User: The target is large ribosomal subunit protein uL29 from Pyrobaculum aerophilum: MSSEKKLKAKVLREMKPEERRELLNQLRAELVRLETQRARGFVEKPGRIRQVRRIIARILTIEREEELKKAKSRS

The starting binder is a nanobody: EVQLVESGGGLVQPGGSLTLSCAASGFAVSDASSAWYRQAPGKKRELVAYISTKDRIKYMKSVKGRFTISRDNAKNSVYLQMNSLRAEDTAVYYCAAVSLPRFMLYWGQGTLVTVSS

Where do the two meet?

Model: The site spans the target's N-terminal strand and nearby helices. With each chain numbered sequentially, not by an antibody scheme, binder residues 103 to 107 pair backbone to backbone with target residues 3 to 7. CDR3 side chains also reach target Val11, Leu27 and Ile55. The binder's framework meets target Lys16 and Glu19, while CDR2 faces target Glu22 and Gln26. All structures and binding outcomes here are computed predictions, not measurements.

User: Call the best design so far the template, and compare each trial with it. What does swapping binder Tyr106 to Asn do?

Model: It ranks lower. In CDR3, Tyr106 rests against target Glu4, and with Asn the binder cannot be placed reliably. The small amide probably cannot replace the ring's broad surface along the target strand.

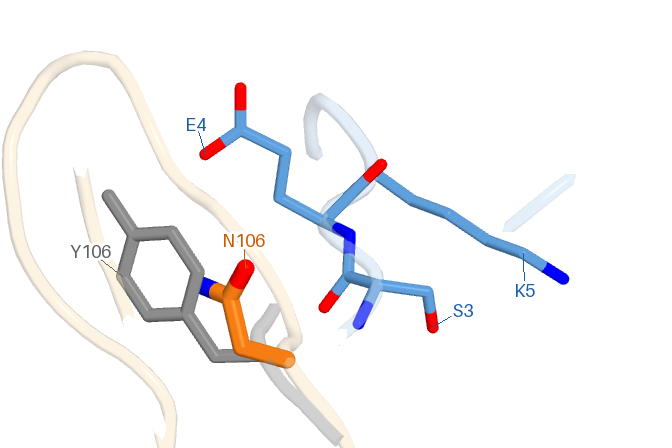
Tyr106 to Asn is overlaid on the template's pose near target Ser3, Glu4 and Lys5, with the old side chain gray, the new one orange and target residues blue. Dashes in these pictures mark polar contacts in a single prediction; the text goes by what most predictions agree on, which may be fewer bonds.

User: What about Ser33 to Glu, in CDR1?

Model: This also ranks lower. Ser33 only grazes target Gln26, and the variant has no dependable pose. A longer, negative side chain may be unwelcome so near target Glu22.

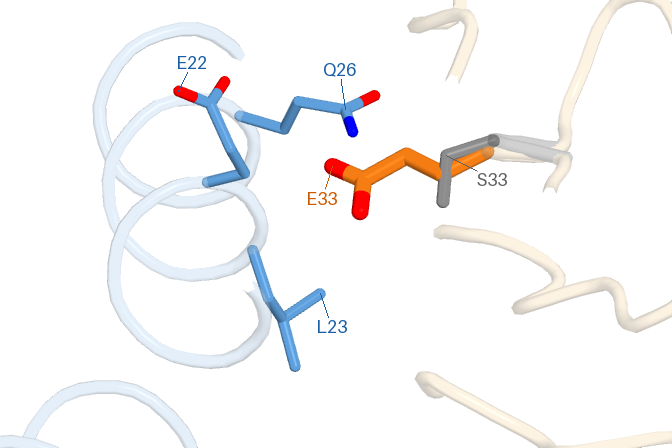
Ser33 to Glu is overlaid on the template's pose beside target Glu22, Leu23 and Gln26.

User: And Leu105 to Lys, in CDR3?

Model: The rank is about the same, so the template keeps Leu. Both residues make a backbone hydrogen bond with target Lys5 and touch target Val11. Lys adds a salt bridge to target Glu19, but that charge pair brings no evident benefit here.

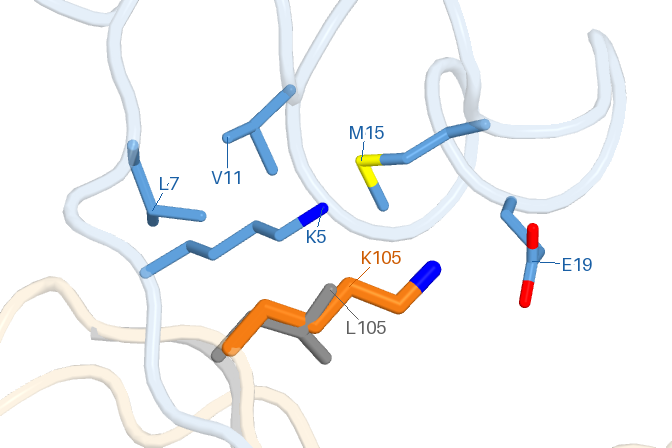
Leu105 to Lys is shown with target Lys5, Leu7, Val11, Met15 and Glu19.

User: How does its neighbor fare, Met104 to Asn?

Model: That swap ranks lower. Met104 lies along target Glu4, Lys5 and Lys6, whereas the Asn variant's placement is uncertain. A long, flexible, nonpolar side chain plausibly suits the carbon stems of those charged residues better than a short polar one.

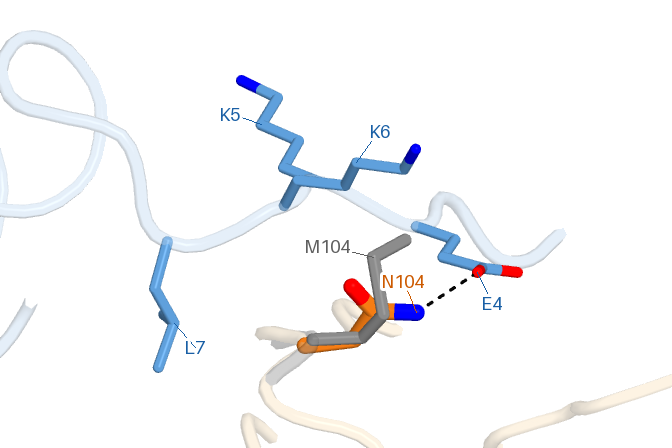
Met104 to Asn appears beside target Glu4, Lys5, Lys6 and Leu7.

User: In CDR2, what happens with Tyr50 to Phe?

Model: It ranks roughly level with the template, and Tyr stays. Phe still leans on target Glu22 but lacks the hydroxyl that bonds to target Gln26. That hydrogen bond seems dispensable while the ring remains.

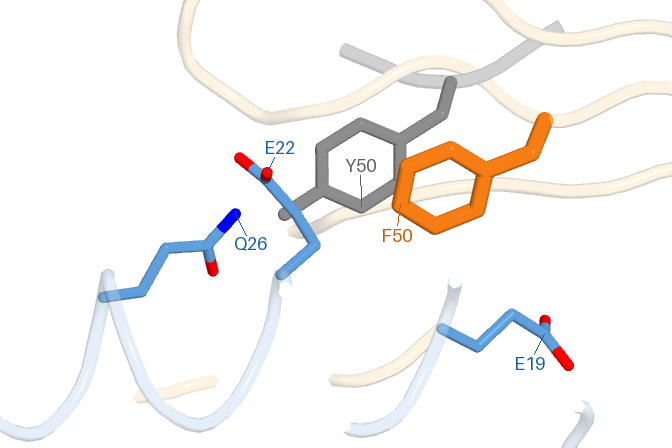
Tyr50 to Phe is shown with target Glu19, Glu22 and Gln26.

User: And Tyr50 to Arg?

Model: Arg ranks lower. No trustworthy pose emerges to show what replaces the Tyr contacts with target Glu22 and Gln26. Taken with the Phe result, this suggests that an aromatic ring serves better here than a positive charge, despite the acidic surroundings.

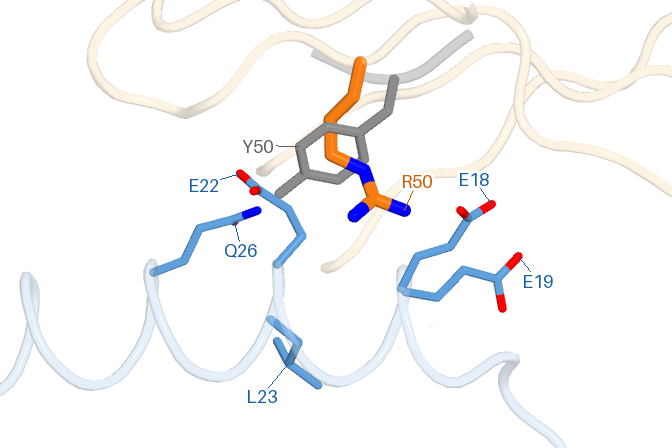
Tyr50 to Arg is shown among target Glu18, Glu19, Glu22, Leu23 and Gln26.

User: Back in CDR3, what does Phe103 to Leu do?

Model: It ranks higher and becomes the template. Phe contacts target Gln51, Val52 and Ile55 and shares a backbone hydrogen bond with target Leu7. Leu gives up that bond and Val52, keeps Gln51 and Ile55, and reaches target Arg48. The backbones of binder Leu100 and Pro101 also gain hydrogen bonds to Arg48, so the smaller hydrophobic side chain may let the loop settle against this helix.

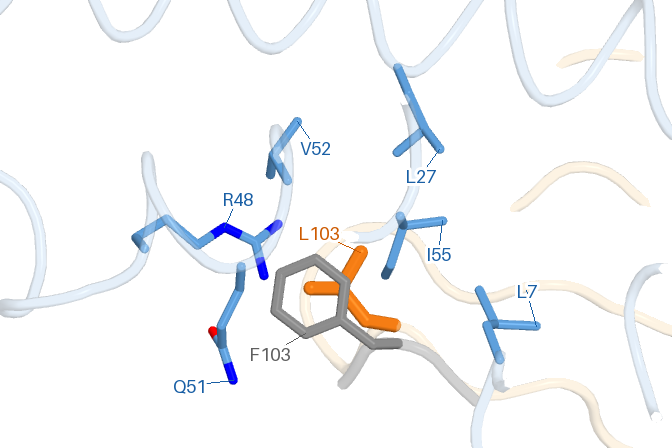
Phe103 to Leu is shown with target Leu7, Leu27, Arg48, Gln51, Val52 and Ile55.

User: How about Ser52 to His, in CDR2?

Model: The variant ranks lower. Ser52 sits against target Glu22, while His touches target Gln26 instead, and binder Ser33 gains a hydrogen bond to Gln26. The new contacts apparently do not make up for losing a compact residue beside Glu22.

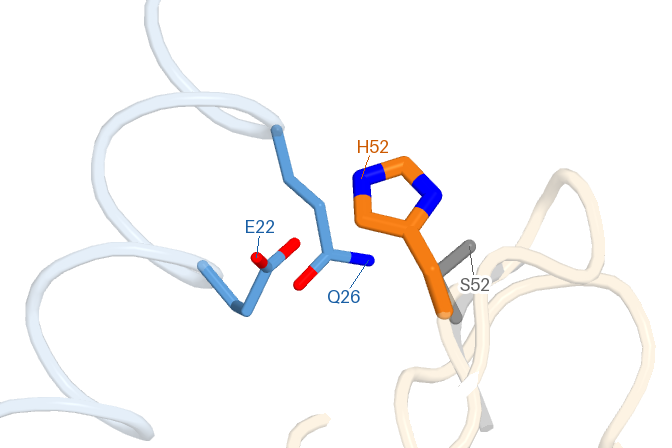
Ser52 to His appears next to target Glu22 and Gln26.

User: What comes of Leu105 to Tyr?

Model: Tyr ranks higher and is carried forward. In this template, Leu105 offers only its backbone bond to target Lys5. Tyr keeps that, lies against target Val11, Met15 and Glu19, and hydrogen bonds to Glu19. Binder Tyr37 and Arg45 also pick up contacts with target Lys16, as does binder Thr53 with target Gln26. A large side chain with a polar tip seems to match this partly greasy, partly acidic patch.

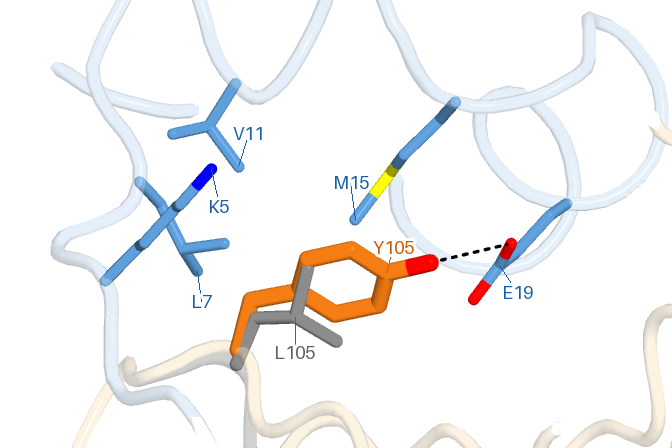
Leu105 to Tyr is shown with target Lys5, Leu7, Val11, Met15 and Glu19.

User: Then what about Tyr105 to Phe?

Model: It ranks lower, so Tyr stays. Phe holds on to target Lys5 and Val11 but loses Met15 and Glu19. The contacts just gained with target Lys16 and Gln26 go too, though binder Val98 now touches target Leu7. Since the residues differ only by a hydroxyl, its bond to Glu19 probably helps seat the ring. The same group that is expendable at binder position 50 matters here.

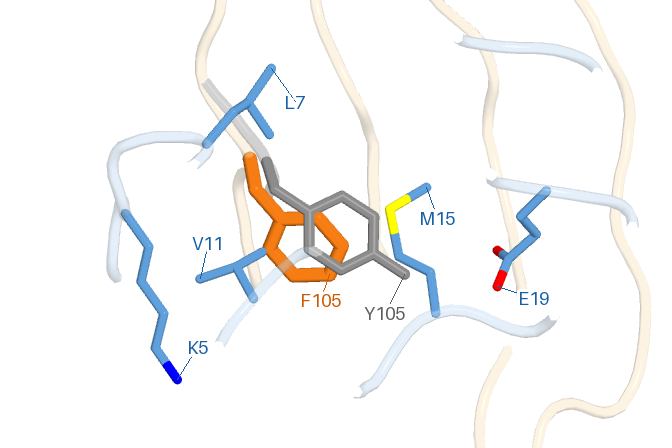
Tyr105 to Phe is shown against target Lys5, Leu7, Val11, Met15 and Glu19.

User: How does Lys58 to Arg compare, in CDR2?

Model: The rank is essentially unchanged, and the template keeps Lys. Either residue forms a salt bridge with target Glu22, although Arg loses the packing Lys has against it. Both positive side chains appear adequate.

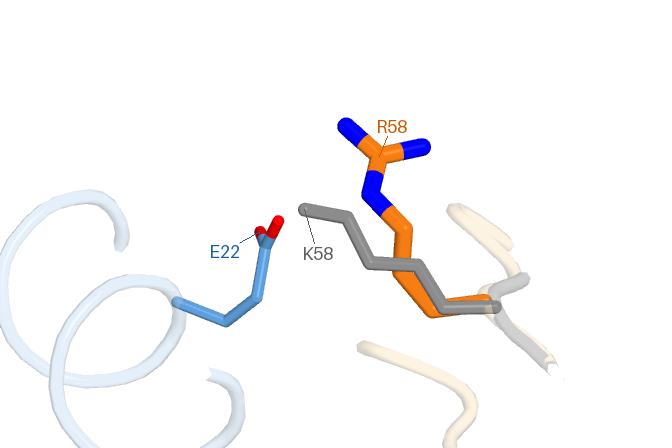
Lys58 to Arg is shown beside target Glu22.

User: And Leu100 to Tyr, in CDR3?

Model: This trial ranks lower. Leu100 touches target Gln26 and bonds through its backbone to target Arg48. Tyr retains both and adds target Leu23 and Leu27, but binder Thr53 loses its backbone bond to Gln26. The larger ring may disturb the neighboring CDR2 contact, so touching more of the target need not help.

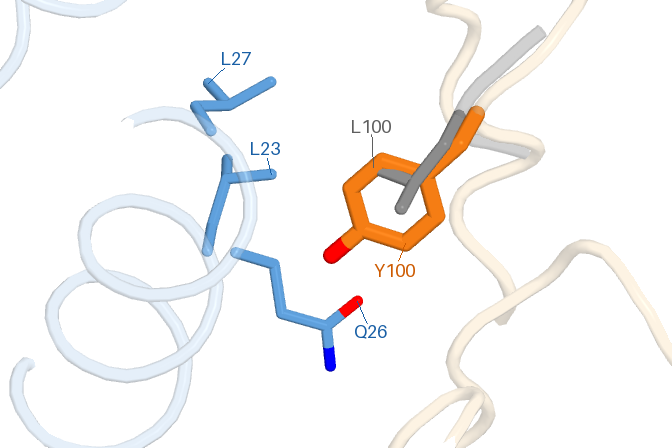
Leu100 to Tyr is shown with target Leu23, Gln26 and Leu27.

User: What does Tyr106 to His give?

Model: A lower rank. His rests on target Glu4 as Tyr does and adds a hydrogen bond to it. Binder Arg102 gains a salt bridge to Glu4, and binder Val2 a backbone bond to target Ser2. These gains do not explain the drop, although both His and Asn fit a preference for the larger Tyr ring.

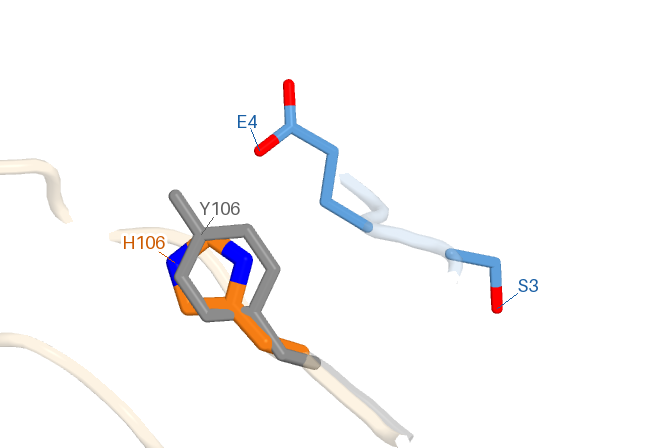
Tyr106 to His appears beside target Ser3 and Glu4.

User: What about Ser99 to Asp, also in CDR3?

Model: It ranks higher, and Asp99 joins the template. Neither Ser nor Asp makes a lasting contact with the target. Elsewhere, binder Val2 gains packing and a backbone hydrogen bond with target Glu4. The effect is presumably indirect, perhaps through the shape of the loop, but the contacts leave the cause open.

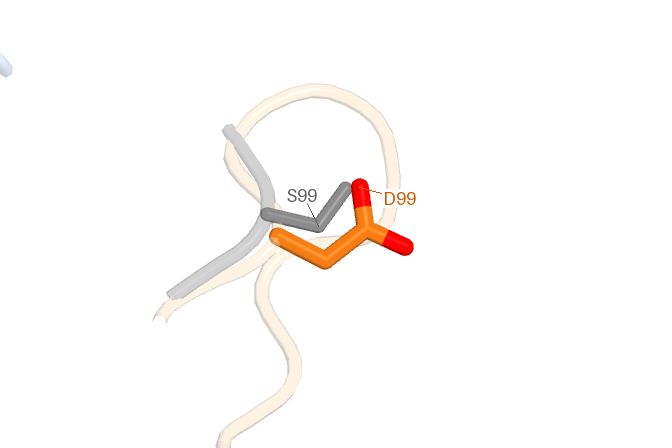
Ser99 to Asp is shown with no target residue near enough to draw.

User: In CDR1, how does Ser33 to Phe do?

Model: It ranks far lower. Where Ser merely brushes target Gln26, Phe presses on target Glu19 and Glu22, and binder Tyr50, Ser52 and Val98 gain contacts along that helix. However, binder Tyr37 loses its hold on target Lys16, and binder Val2 its bond to target Glu4. The bulk seems to shift the binder away from a better seating.

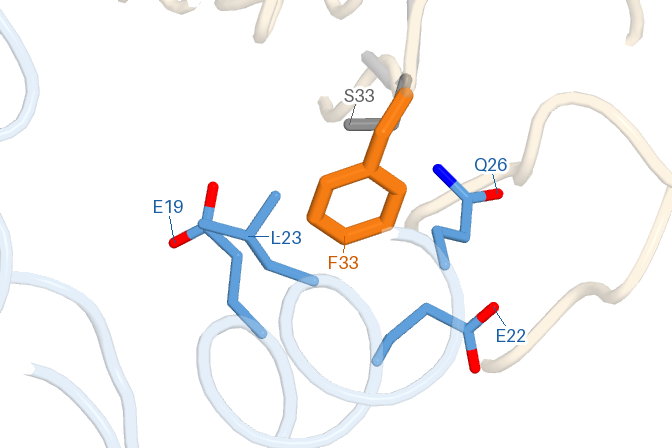
Ser33 to Phe is shown with target Glu19, Glu22, Leu23 and Gln26.

User: And Tyr105 to Arg?

Model: Arg ranks higher, making this the new template. It preserves the backbone bond to target Lys5 and the packing with target Val11 and Met15, and trades Tyr's hydrogen bond and packing at target Glu19 for a salt bridge. Lys forms that bridge too, without benefit, but on an earlier template and without reaching Met15. The likely advantage is engaging Met15 and Glu19 together, as both Tyr and Arg do.

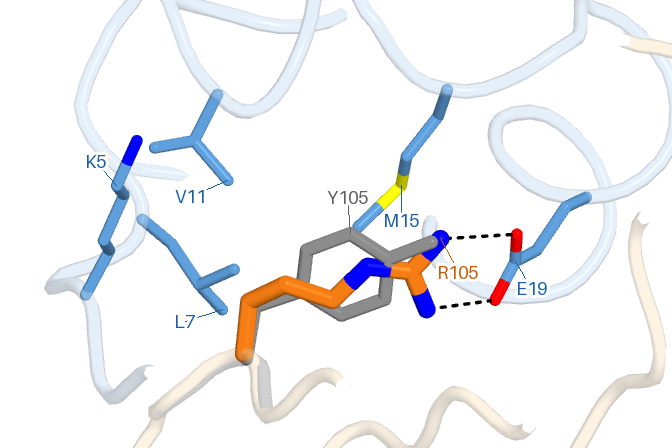
Tyr105 to Arg is shown with target Lys5, Leu7, Val11, Met15 and Glu19.

User: With Arg105 in place, what does Ser33 to Phe do?

Model: It ranks lower on this template as well. Phe exchanges Ser's faint touch on target Gln26 for contacts with target Glu19, Glu22 and Leu23, and binder Ser52 and Val98 gain some packing. This time the losses fall in CDR2: Tyr50's hydrogen bond to target Gln26 and Lys58's salt bridge to target Glu22. Again, the ring appears to displace other parts of the interface.

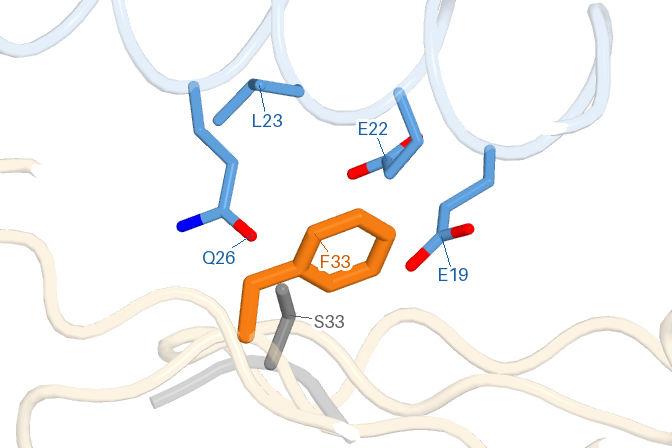
Ser33 to Phe appears among target Glu19, Glu22, Leu23 and Gln26.

User: What about Ala35 to Arg, in CDR1?

Model: That variant ranks far lower. Ala35 scarcely reaches target Glu19, while Arg forms a salt bridge with it. Binder Arg105 gains a bridge to target Glu14 but comes close to the like charge of target Lys5. Although binder Val98 picks up target Leu7, binder Tyr37 loses target Lys16 and binder Val2 loses its bond to target Glu4. A second Arg at Glu19 probably crowds a spot already served.

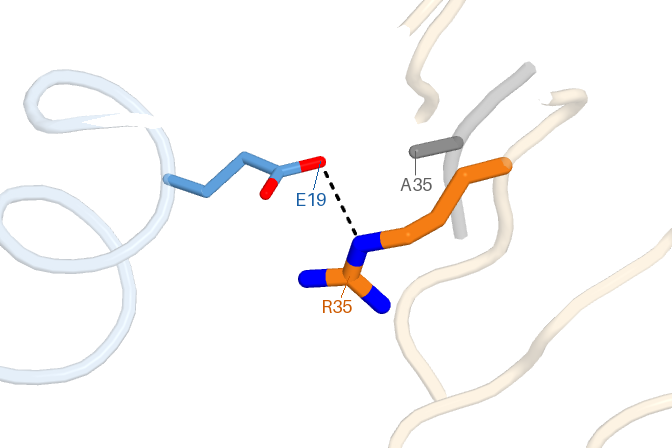
Ala35 to Arg is shown beside target Glu19.

User: Which design ranks highest overall?

Model: The one carrying Ser99 to Asp, Phe103 to Leu and Leu105 to Arg. It ranks far higher than the start, and its interface is predicted with confidence.

Its sequence is: EVQLVESGGGLVQPGGSLTLSCAASGFAVSDASSAWYRQAPGKKRELVAYISTKDRIKYMKSVKGRFTISRDNAKNSVYLQMNSLRAEDTAVYYCAAVDLPRLMRYWGQGTLVTVSS

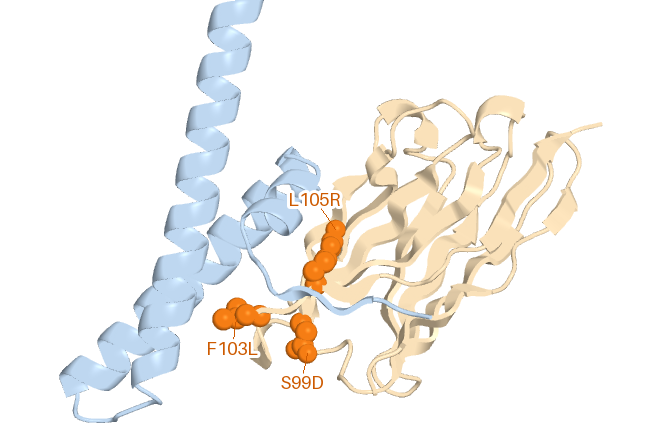
The whole final complex shows the target in pale blue and the binder in pale orange, with side chains that differ from the start as orange spheres.

User: So what does this target want from a binder?

Model: The predictions favor backbone pairing with the target's N-terminal strand through binder positions 105 and 107, with Met104 and Tyr106 laying sizeable side chains along it. At binder position 105, they favor a long side chain that covers target Val11 and Met15 and offers a polar tip to target Glu19, with Arg ahead of Tyr. Leu is preferred to Phe at binder position 103, where the loop meets target Arg48, and Asp to Ser at 99, apparently indirectly.

In CDR2, the favored designs have an aromatic ring at 50 and positive residues at 56 and 58 facing target Glu22, with either Lys or Arg serving at 58.

The predictions disfavor larger residues at binder positions 33, 35 and 52, Tyr at 100, and smaller polar replacements at 104 and 106. Several of those swaps add contacts yet rank lower, so a new contact is best judged alongside what the rest of the interface gives up.